Scientist: The target is a bacterial Rieske domain-containing protein: MAQWKKIGVLENFKDGSKWEVIINKRRIALFLYKNKYYAIKNSCLHQGYPLTEGSCSDNMIECPLHGWVYDFTTGKCLSLNNKSTATFKVREKNNNLEIKI

The starting nanobody is: DVQLVESGGGLVQPGGSLRLSCAASGFTSDIAGMGWFRQAPGKEREFIGAIRVSSGRTFYAVSEKGRFTISRDNSKNTLYLQMNSLRPEDTAVYYCAAGRVLSRNGLIADYWGQGTLVTVSS

Co-folded model of the target and the binder:
């Protein structure tokens, strides 16, 4: 059953644009974009490489191995037809950032 | 529960070297990284660098490249900070930390050691 999990105080997520988060043994890629937080599975569909090691541009993250591109606001892989990675809900509550997982 | 204990701090002359150790126990599977921070008197705590637990890759704050090296024991119970060419500006309390969240430029710590004092004095 998915639950809201605290990952840290909001102040800790104001400097930077992406983070790797490990929760329940799962690797999550967290992004800050236009004052909203987004979370997707931190594993490229191609060979599982962590997406947070890649380059961000606008709402997109590019895997550094073979250049596969994802829209991290929706989880959609723009390099494959009709493929997406898992997304997770993120919220701010009581000055904390939480992910539902 | 995760426990972190630093050692190796002390008084050193400018240009000298020190190796700090951090003994770790009680790790959970959700630890993404371990790293080092420092806090000089009157300043905010400053990230030095970290190691990603899953891969062993290290990364450093932009300002700390070249003089400090982070490594971890093969048994994975001890984290080290090798500090070379020390300067008076390196005087600070050095903290070992561990956490579930890594960024490119930082570690968001869930657990802290007690700190070890390094004094670099002419």
């Amino acid at each position: 059953m998915a639950q809201w999990k605290k990952i840290g105080v909001l102040e800790n997520f104001k400097d930077g644009s992406k983070w790797e988060v490990i929760i329940n043994k799962r690797r999550i890629a967290l992004f800050l974009y236009k004052n909203k937080y987004y979370a997707i599975k931190n594993s490229c569909l191609h060979q599982g490489y962590p997406l947070t090691e890649g380059s961000c541009s606008d709402n997109m993250i590019e895997c550094p191995l073979h250049g596969w591109v994802y829209d991290f606001t929706t989880g959609k892989c723009l390099s494959l037809n009709n493929k997406s990675t898992a997304t997770f809900k993120v919220r701010e509550k009581n000055n904390n950032l939480e992910i539902k997982i | 529960d995760v426990q972190l204990v630093e050692s190796g701090g002390g008084l050193v002359q400018p240009g000298g070297s020190l190796r700090l150790s951090c003994a770790a126990s009680g790790f959970t599977s959700d630890i993404a990284g371990m790293g080092w921070f420092r806090q000089a008197p009157g300043k905010e705590r400053e990230f030095i660098g970290a190691i990603r637990v899953s891969s062993g890759r290290t990364f450093y704050a932009v300002s700390e490249k070249g003089r400090f090296t982070i490594s971890r024991d093969n048994s994975k119970n001890t984290l080290y900070l090798q500090m070379n060419s020390l300067r008076p500006e390196d005087t600070a309390v050095y903290y070992c930390a561990a956490g579930r969240v890594l960024s490119r430029n930082g570690l968001i710590a869930d657990y802290w050691g007690q700190g070890t004092l390094v004094t670099v004095s002419s």

Colleague: Every structure and binding outcome here is computed, not measured.

Scientist: What does L102F do in the binder's CDR3?

Colleague: The modelled interaction gets much weaker. Leu102 makes a backbone-to-backbone hydrogen bond with target Glu20, and with phenylalanine no reliable placement of the binder emerges. The larger ring may fit poorly beside that pairing, so the starting sequence remains the working design.

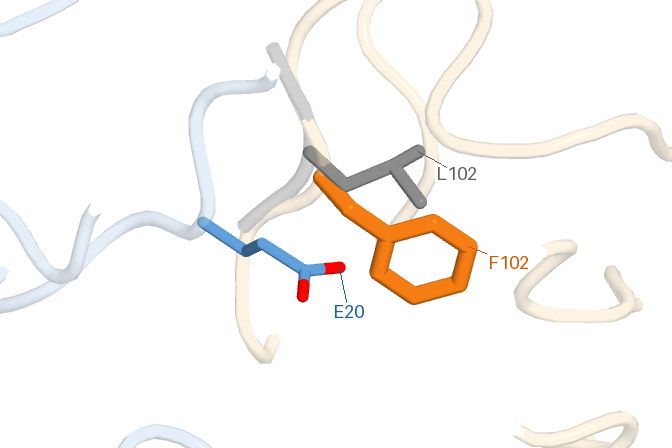
L102F is shown with target Glu20, with the old side chain gray, the new one orange and the target's residues blue. The close-ups each come from a single predicted structure, whose polar contacts are dashed; the discussion ignores those that don't recur across predictions.

Scientist: And R104P with N105S, further along that loop?

Colleague: The calculation favors the pair, and both enter the working design. Binder position 104 only grazes target Lys18 as either arginine or proline, and neither residue at 105 keeps a steady contact. The contacts don't explain the gain or assign it to either substitution.

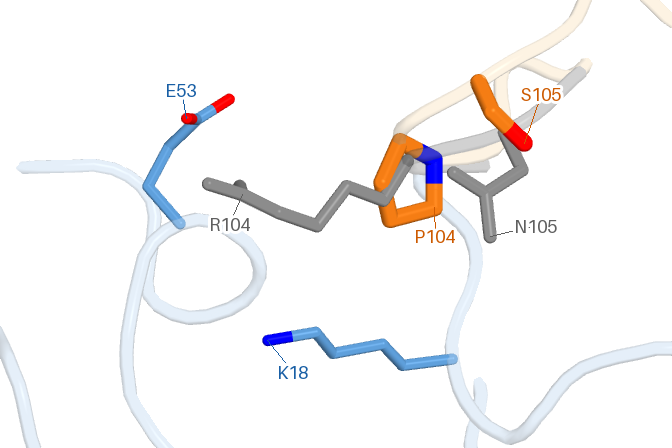
R104P and N105S are shown with target Lys18 and Glu53.

Scientist: What about D30N in CDR1 with I108F in CDR3?

Colleague: That design is predicted to bind far more weakly. Binder Asp30 had hydrogen-bonded to the backbone of target Asn24 and Lys25, while Ile108 rested against target Asn12 and Phe13. The variant can't be placed confidently, and this trial doesn't separate the two effects.

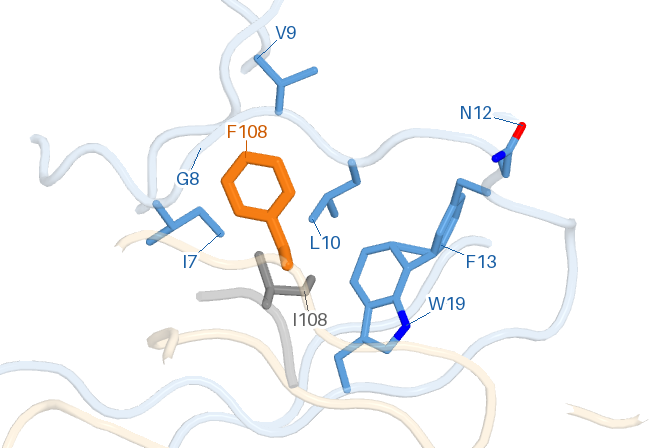
I108F is shown with target residues including Asn12, Phe13 and Trp19.

Scientist: Suppose the new proline becomes serine, P104S?

Colleague: It is expected to enhance affinity, so the working design now carries Ser104 and Ser105. Serine brushes target Lys18 just as proline did, and binder Arg52 loses its salt bridge to target Glu53. Neither accounts for the gain, though a small, flexible residue might let the loop settle better.

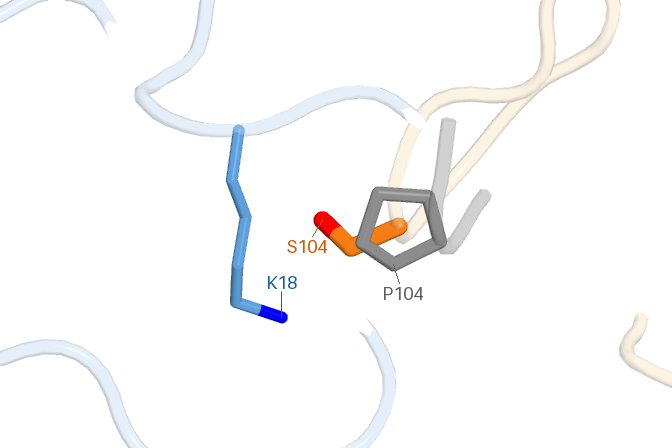
P104S is shown with target Lys18.

Scientist: How does V101I fare in CDR3?

Colleague: It is disfavored by the calculation. Val101 nestles against a hydrophobic patch formed by target Phe13, Trp19 and Val21. Isoleucine keeps those contacts and also reaches target Ile7, so more contact isn't necessarily better. Valine may already fill the space.

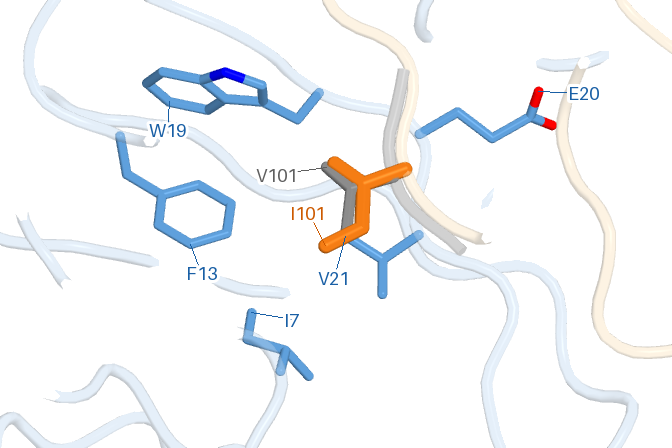
V101I is shown with target Ile7, Phe13, Trp19 and Val21.

Scientist: What happens with L102F and S103N together?

Colleague: Predicted binding weakens sharply. Phe102 keeps the backbone bond to target Glu20, and Asn103 lies against target Trp19 as serine did. Elsewhere, binder Ile108 loses target Phe13, while Arg52 regains its bridge to target Glu53. Given the first trial, phenylalanine could be responsible for much of the loss.

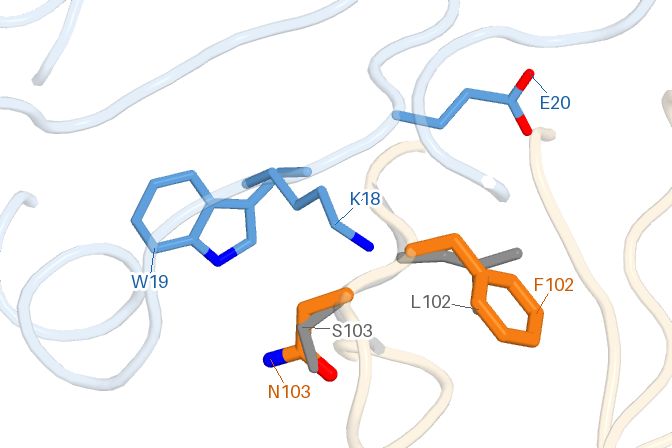
L102F and S103N are shown with target Lys18, Trp19 and Glu20.

Scientist: And S103N with R57T in CDR2?

Colleague: The combination is predicted to be very damaging. Binder Arg57 forms a salt bridge with target Glu53, which the short, neutral threonine scarcely reaches. Asn103 adds a hydrogen bond to the backbone of target Asp15, and binder Arg52 bridges to Glu53. Losing Arg57's charge pairing plausibly hurts, but either substitution could contribute.

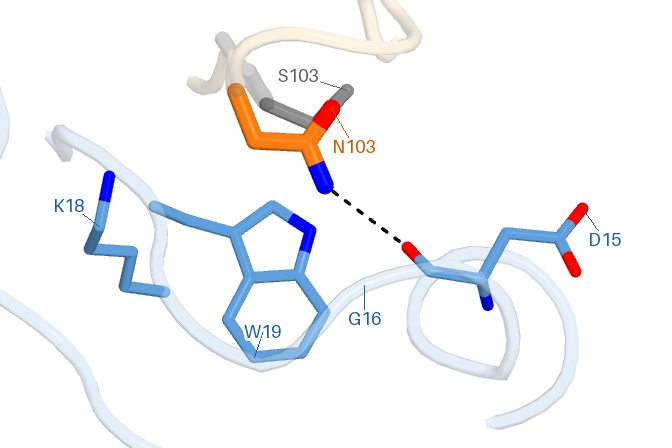
S103N is shown with target Asp15, Gly16, Lys18 and Trp19.

Scientist: What does D30N do alone?

Colleague: The modelled interaction gets weaker. Asparagine preserves the hydrogen bonding to the backbone of target Asn24 and Lys25, but loses aspartate's contact with target Ile22 and Ile23. A charged carboxylate may hold that loop's backbone more firmly than a neutral amide does.

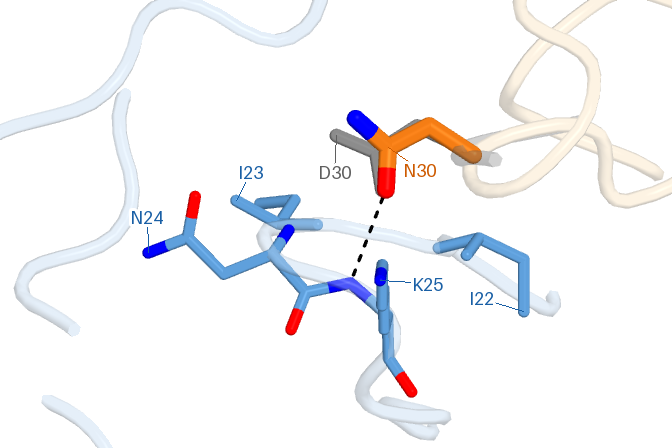
D30N is shown with target Ile22, Ile23, Asn24 and Lys25.

Scientist: And a hydrophobic residue there, D30V?

Colleague: That is expected to reduce affinity. Valine's side chain can't hydrogen-bond and is left leaning on target Lys25, while binder Ser29 loses its own contact with that lysine. Both replacements suggest that this site prefers aspartate's charge and shape.

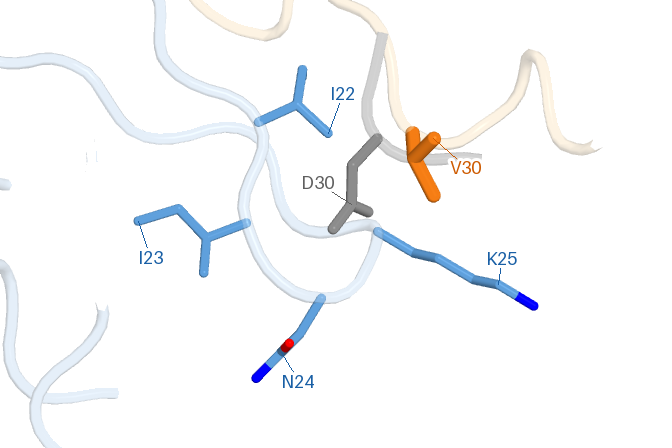
D30V is shown with target Ile22 through Lys25.

Scientist: How about S29L next door, combined with S103N?

Colleague: The pair is predicted to bind more weakly. Leu29 touches target Lys25 as serine did, and Asn103 stays against target Trp19 while adding the backbone bond to target Asp15. These contacts offer no clear reason for the decline.

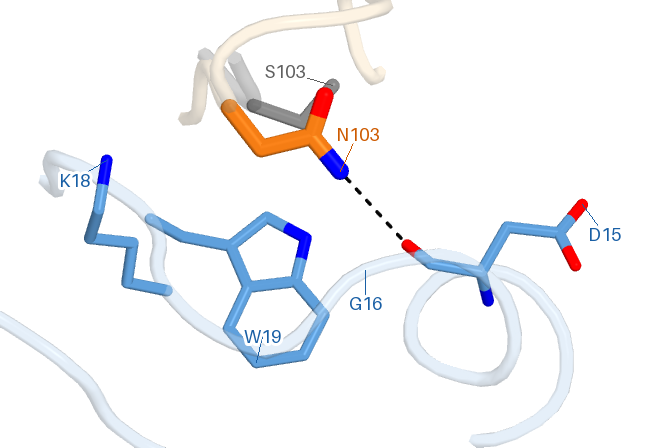
S103N is shown with target Asp15, Gly16, Lys18 and Trp19.

Scientist: What comes of V101Q?

Colleague: The calculation strongly disfavors it and gives no dependable bound arrangement. Glutamine would bring a longer, polar side chain to target Phe13, Trp19 and Val21, where its amide would probably lack partners. Together with the isoleucine result, this suggests the position needs something both compact and nonpolar.

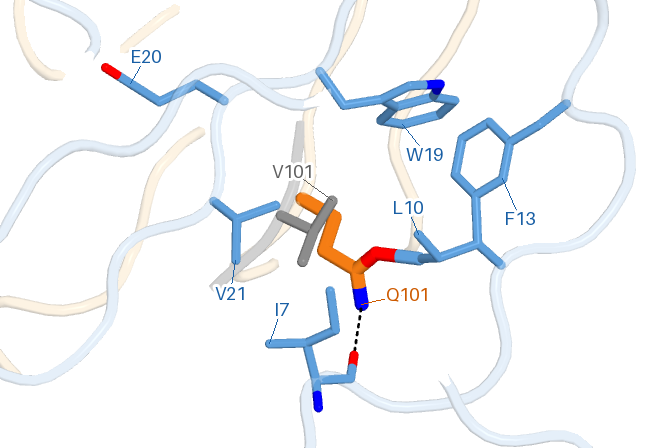
V101Q is shown with target residues including Phe13, Trp19 and Val21.

Scientist: And G33A in CDR1 with S103N?

Colleague: Expected affinity falls steeply. Binder position 33 has no lasting target contact before or after, Asn103 still meets target Trp19, and binder Arg52 regains the bridge to target Glu53. The contacts leave the loss unexplained, although either larger side chain might disturb its loop.

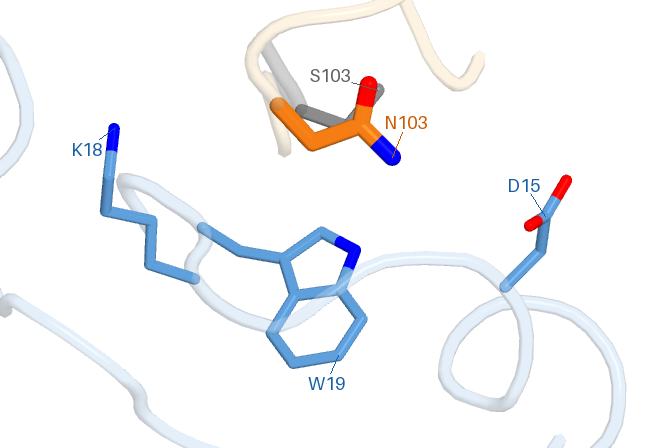
S103N is shown with target Asp15, Lys18 and Trp19.

Scientist: What does L102F do alone, now that the working design has Ser104 and Ser105?

Colleague: It is again predicted to bind far more weakly. The backbone bond to target Glu20 survives and binder Arg52 bridges to target Glu53, but Asp30 loses target Ile22 and Ile108 loses target Phe13. The ring seems to shift how the binder sits, with effects beyond its own position.

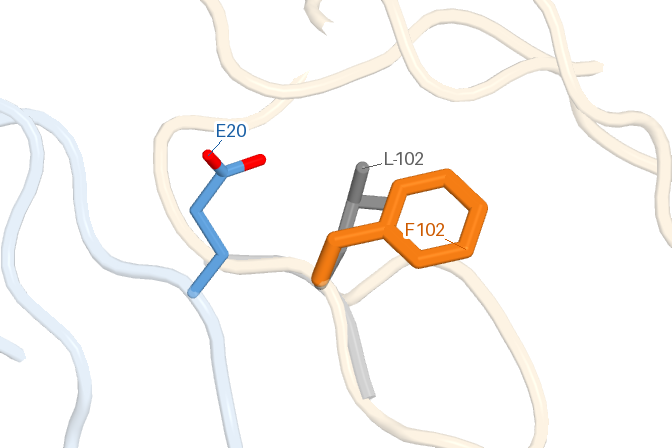
L102F is shown with target Glu20.

Scientist: And L102F accompanied by S105G?

Colleague: The modelled interaction is much weaker. Neither serine nor glycine at binder position 105 steadily engages the target. Phe102 retains the backbone bond, the Arg52 bridge returns, and Ile108 again parts from target Phe13. Any flexibility glycine adds appears insufficient to accommodate the ring.

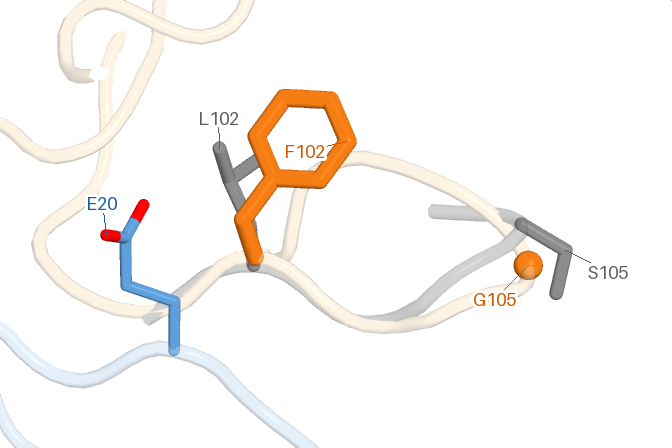
L102F and S105G are shown with target Glu20.

Scientist: What about R57F in CDR2?

Colleague: It is predicted to be damaging. Phenylalanine gives up the salt bridge to target Glu53 and finds no stable contact instead, while binder Ser29 loses target Lys25. Binder Arg52 picks up a bridge to Glu53, but apparently can't stand in for Arg57, which fits the threonine trial too.

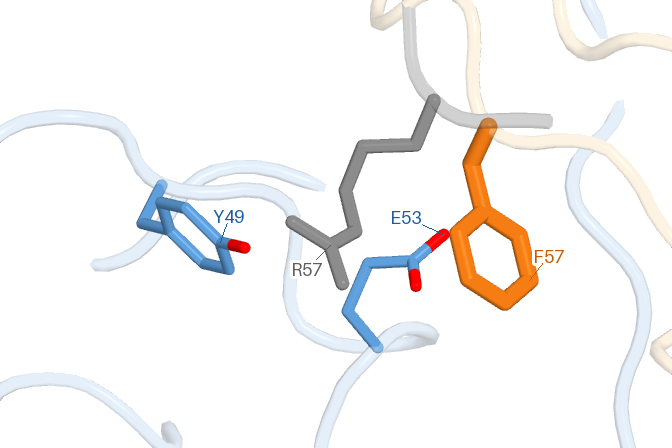
R57F is shown with target Tyr49 and Glu53.

Scientist: What does R100D do in CDR3?

Colleague: It is expected to reduce affinity greatly. Arg100 hydrogen-bonds to the backbone of target Lys6, lies along target Ile7 and pairs backbone to backbone with target Ile22. With aspartate, the binder has no trustworthy position. A short, negative side chain presumably can't replace arginine's reach and hydrogen-bond donors.

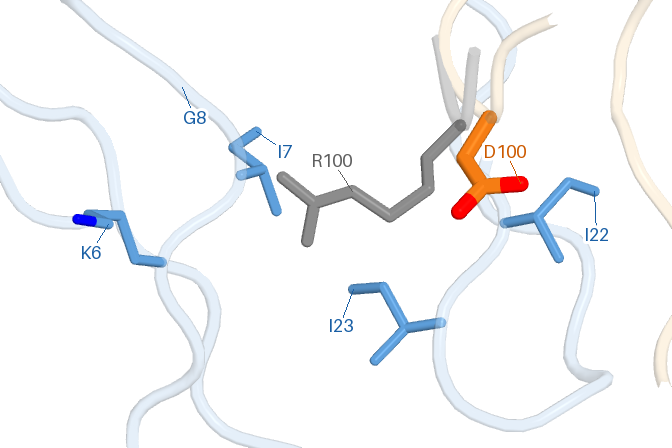
R100D is shown with target residues including Lys6, Ile7 and Ile22.

Scientist: And S104P with I108L?

Colleague: The calculation disfavors them. Pro104 sits more closely against target Lys18 than serine did, Leu108 keeps isoleucine's contacts with target Asn12 and Phe13, and binder Arg52 regains its bridge to target Glu53. Undoing the earlier gain at 104 could explain the result, so leucine's own effect is unknown.

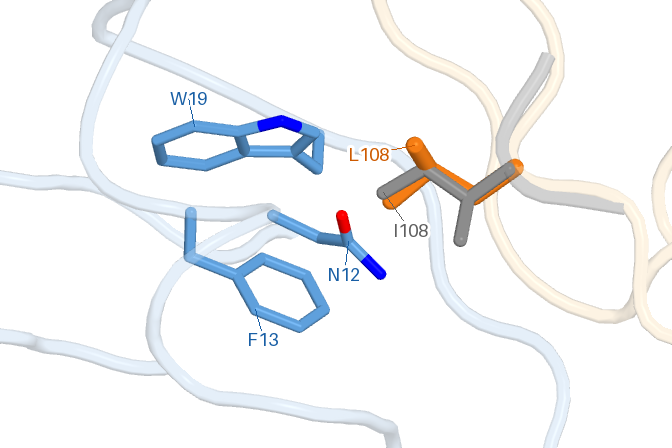
I108L is shown with target Asn12, Phe13 and Trp19.

Scientist: How does S103R turn out?

Colleague: Predicted binding is far weaker. Arginine keeps serine's contact with target Trp19, and also touches target Asp15 and hydrogen-bonds to its backbone. Binder Ser104 gains a hydrogen bond to target Lys18, and Arg52 a bridge to target Glu53. Those additions don't explain the loss; perhaps fitting in the long side chain costs more than they return.

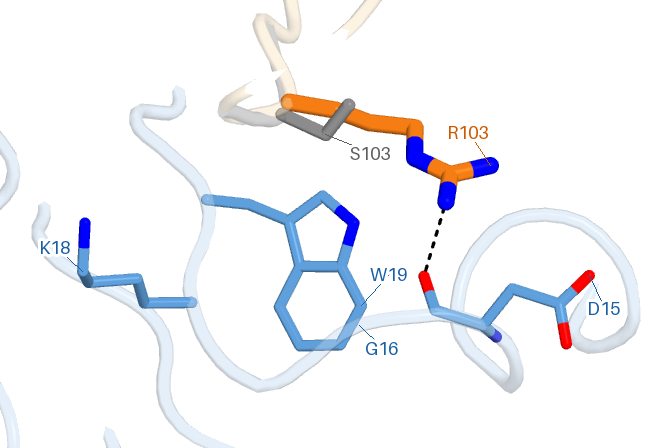
S103R is shown with target Asp15, Gly16, Lys18 and Trp19.

Scientist: Which design is best overall?

Colleague: The working design from the P104S trial: DVQLVESGGGLVQPGGSLRLSCAASGFTSDIAGMGWFRQAPGKEREFIGAIRVSSGRTFYAVSEKGRFTISRDNSKNTLYLQMNSLRPEDTAVYYCAAGRVLSSSGLIADYWGQGTLVTVSS

It differs from the start by R104S and N105S and is predicted to bind much more tightly, with moderate confidence in the modelled interface.

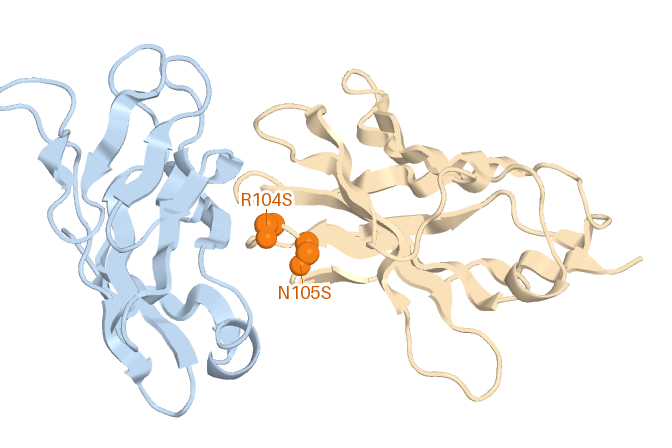
The final complex is shown with the target pale blue, the binder pale orange and the side chains that differ from the start as orange spheres.

Scientist: So what does this target want from a binder?

Colleague: The predictions favor a CDR3 that pairs with the target's strand, through backbone bonds from Arg100 to target Ile22 and from Leu102 to target Glu20. They favor arginine's long side chain at 100, a compact valine at 101 against target Phe13, Trp19 and Val21, and leucine over phenylalanine at 102. Small serines appear to suit binder positions 103 to 105, although the change at 105 is never isolated. Binder Ile108 covers target Asn12 and Phe13, but its alternatives appear only in pairs.

Around that core, the predictions favor binder Asp30 against the backbone of target Asn24 and Lys25, and a positive Arg57 facing target Glu53, alongside the unvaried Arg52 at target Glu20. They argue against removing the charges at binder positions 30 and 57, reversing the charge at 100, or adding bulk at 101 to 103. Every design containing S103N is also disfavored, though it is never tried alone. Extra contacts are a poor guide here, since several disfavored substitutions add them.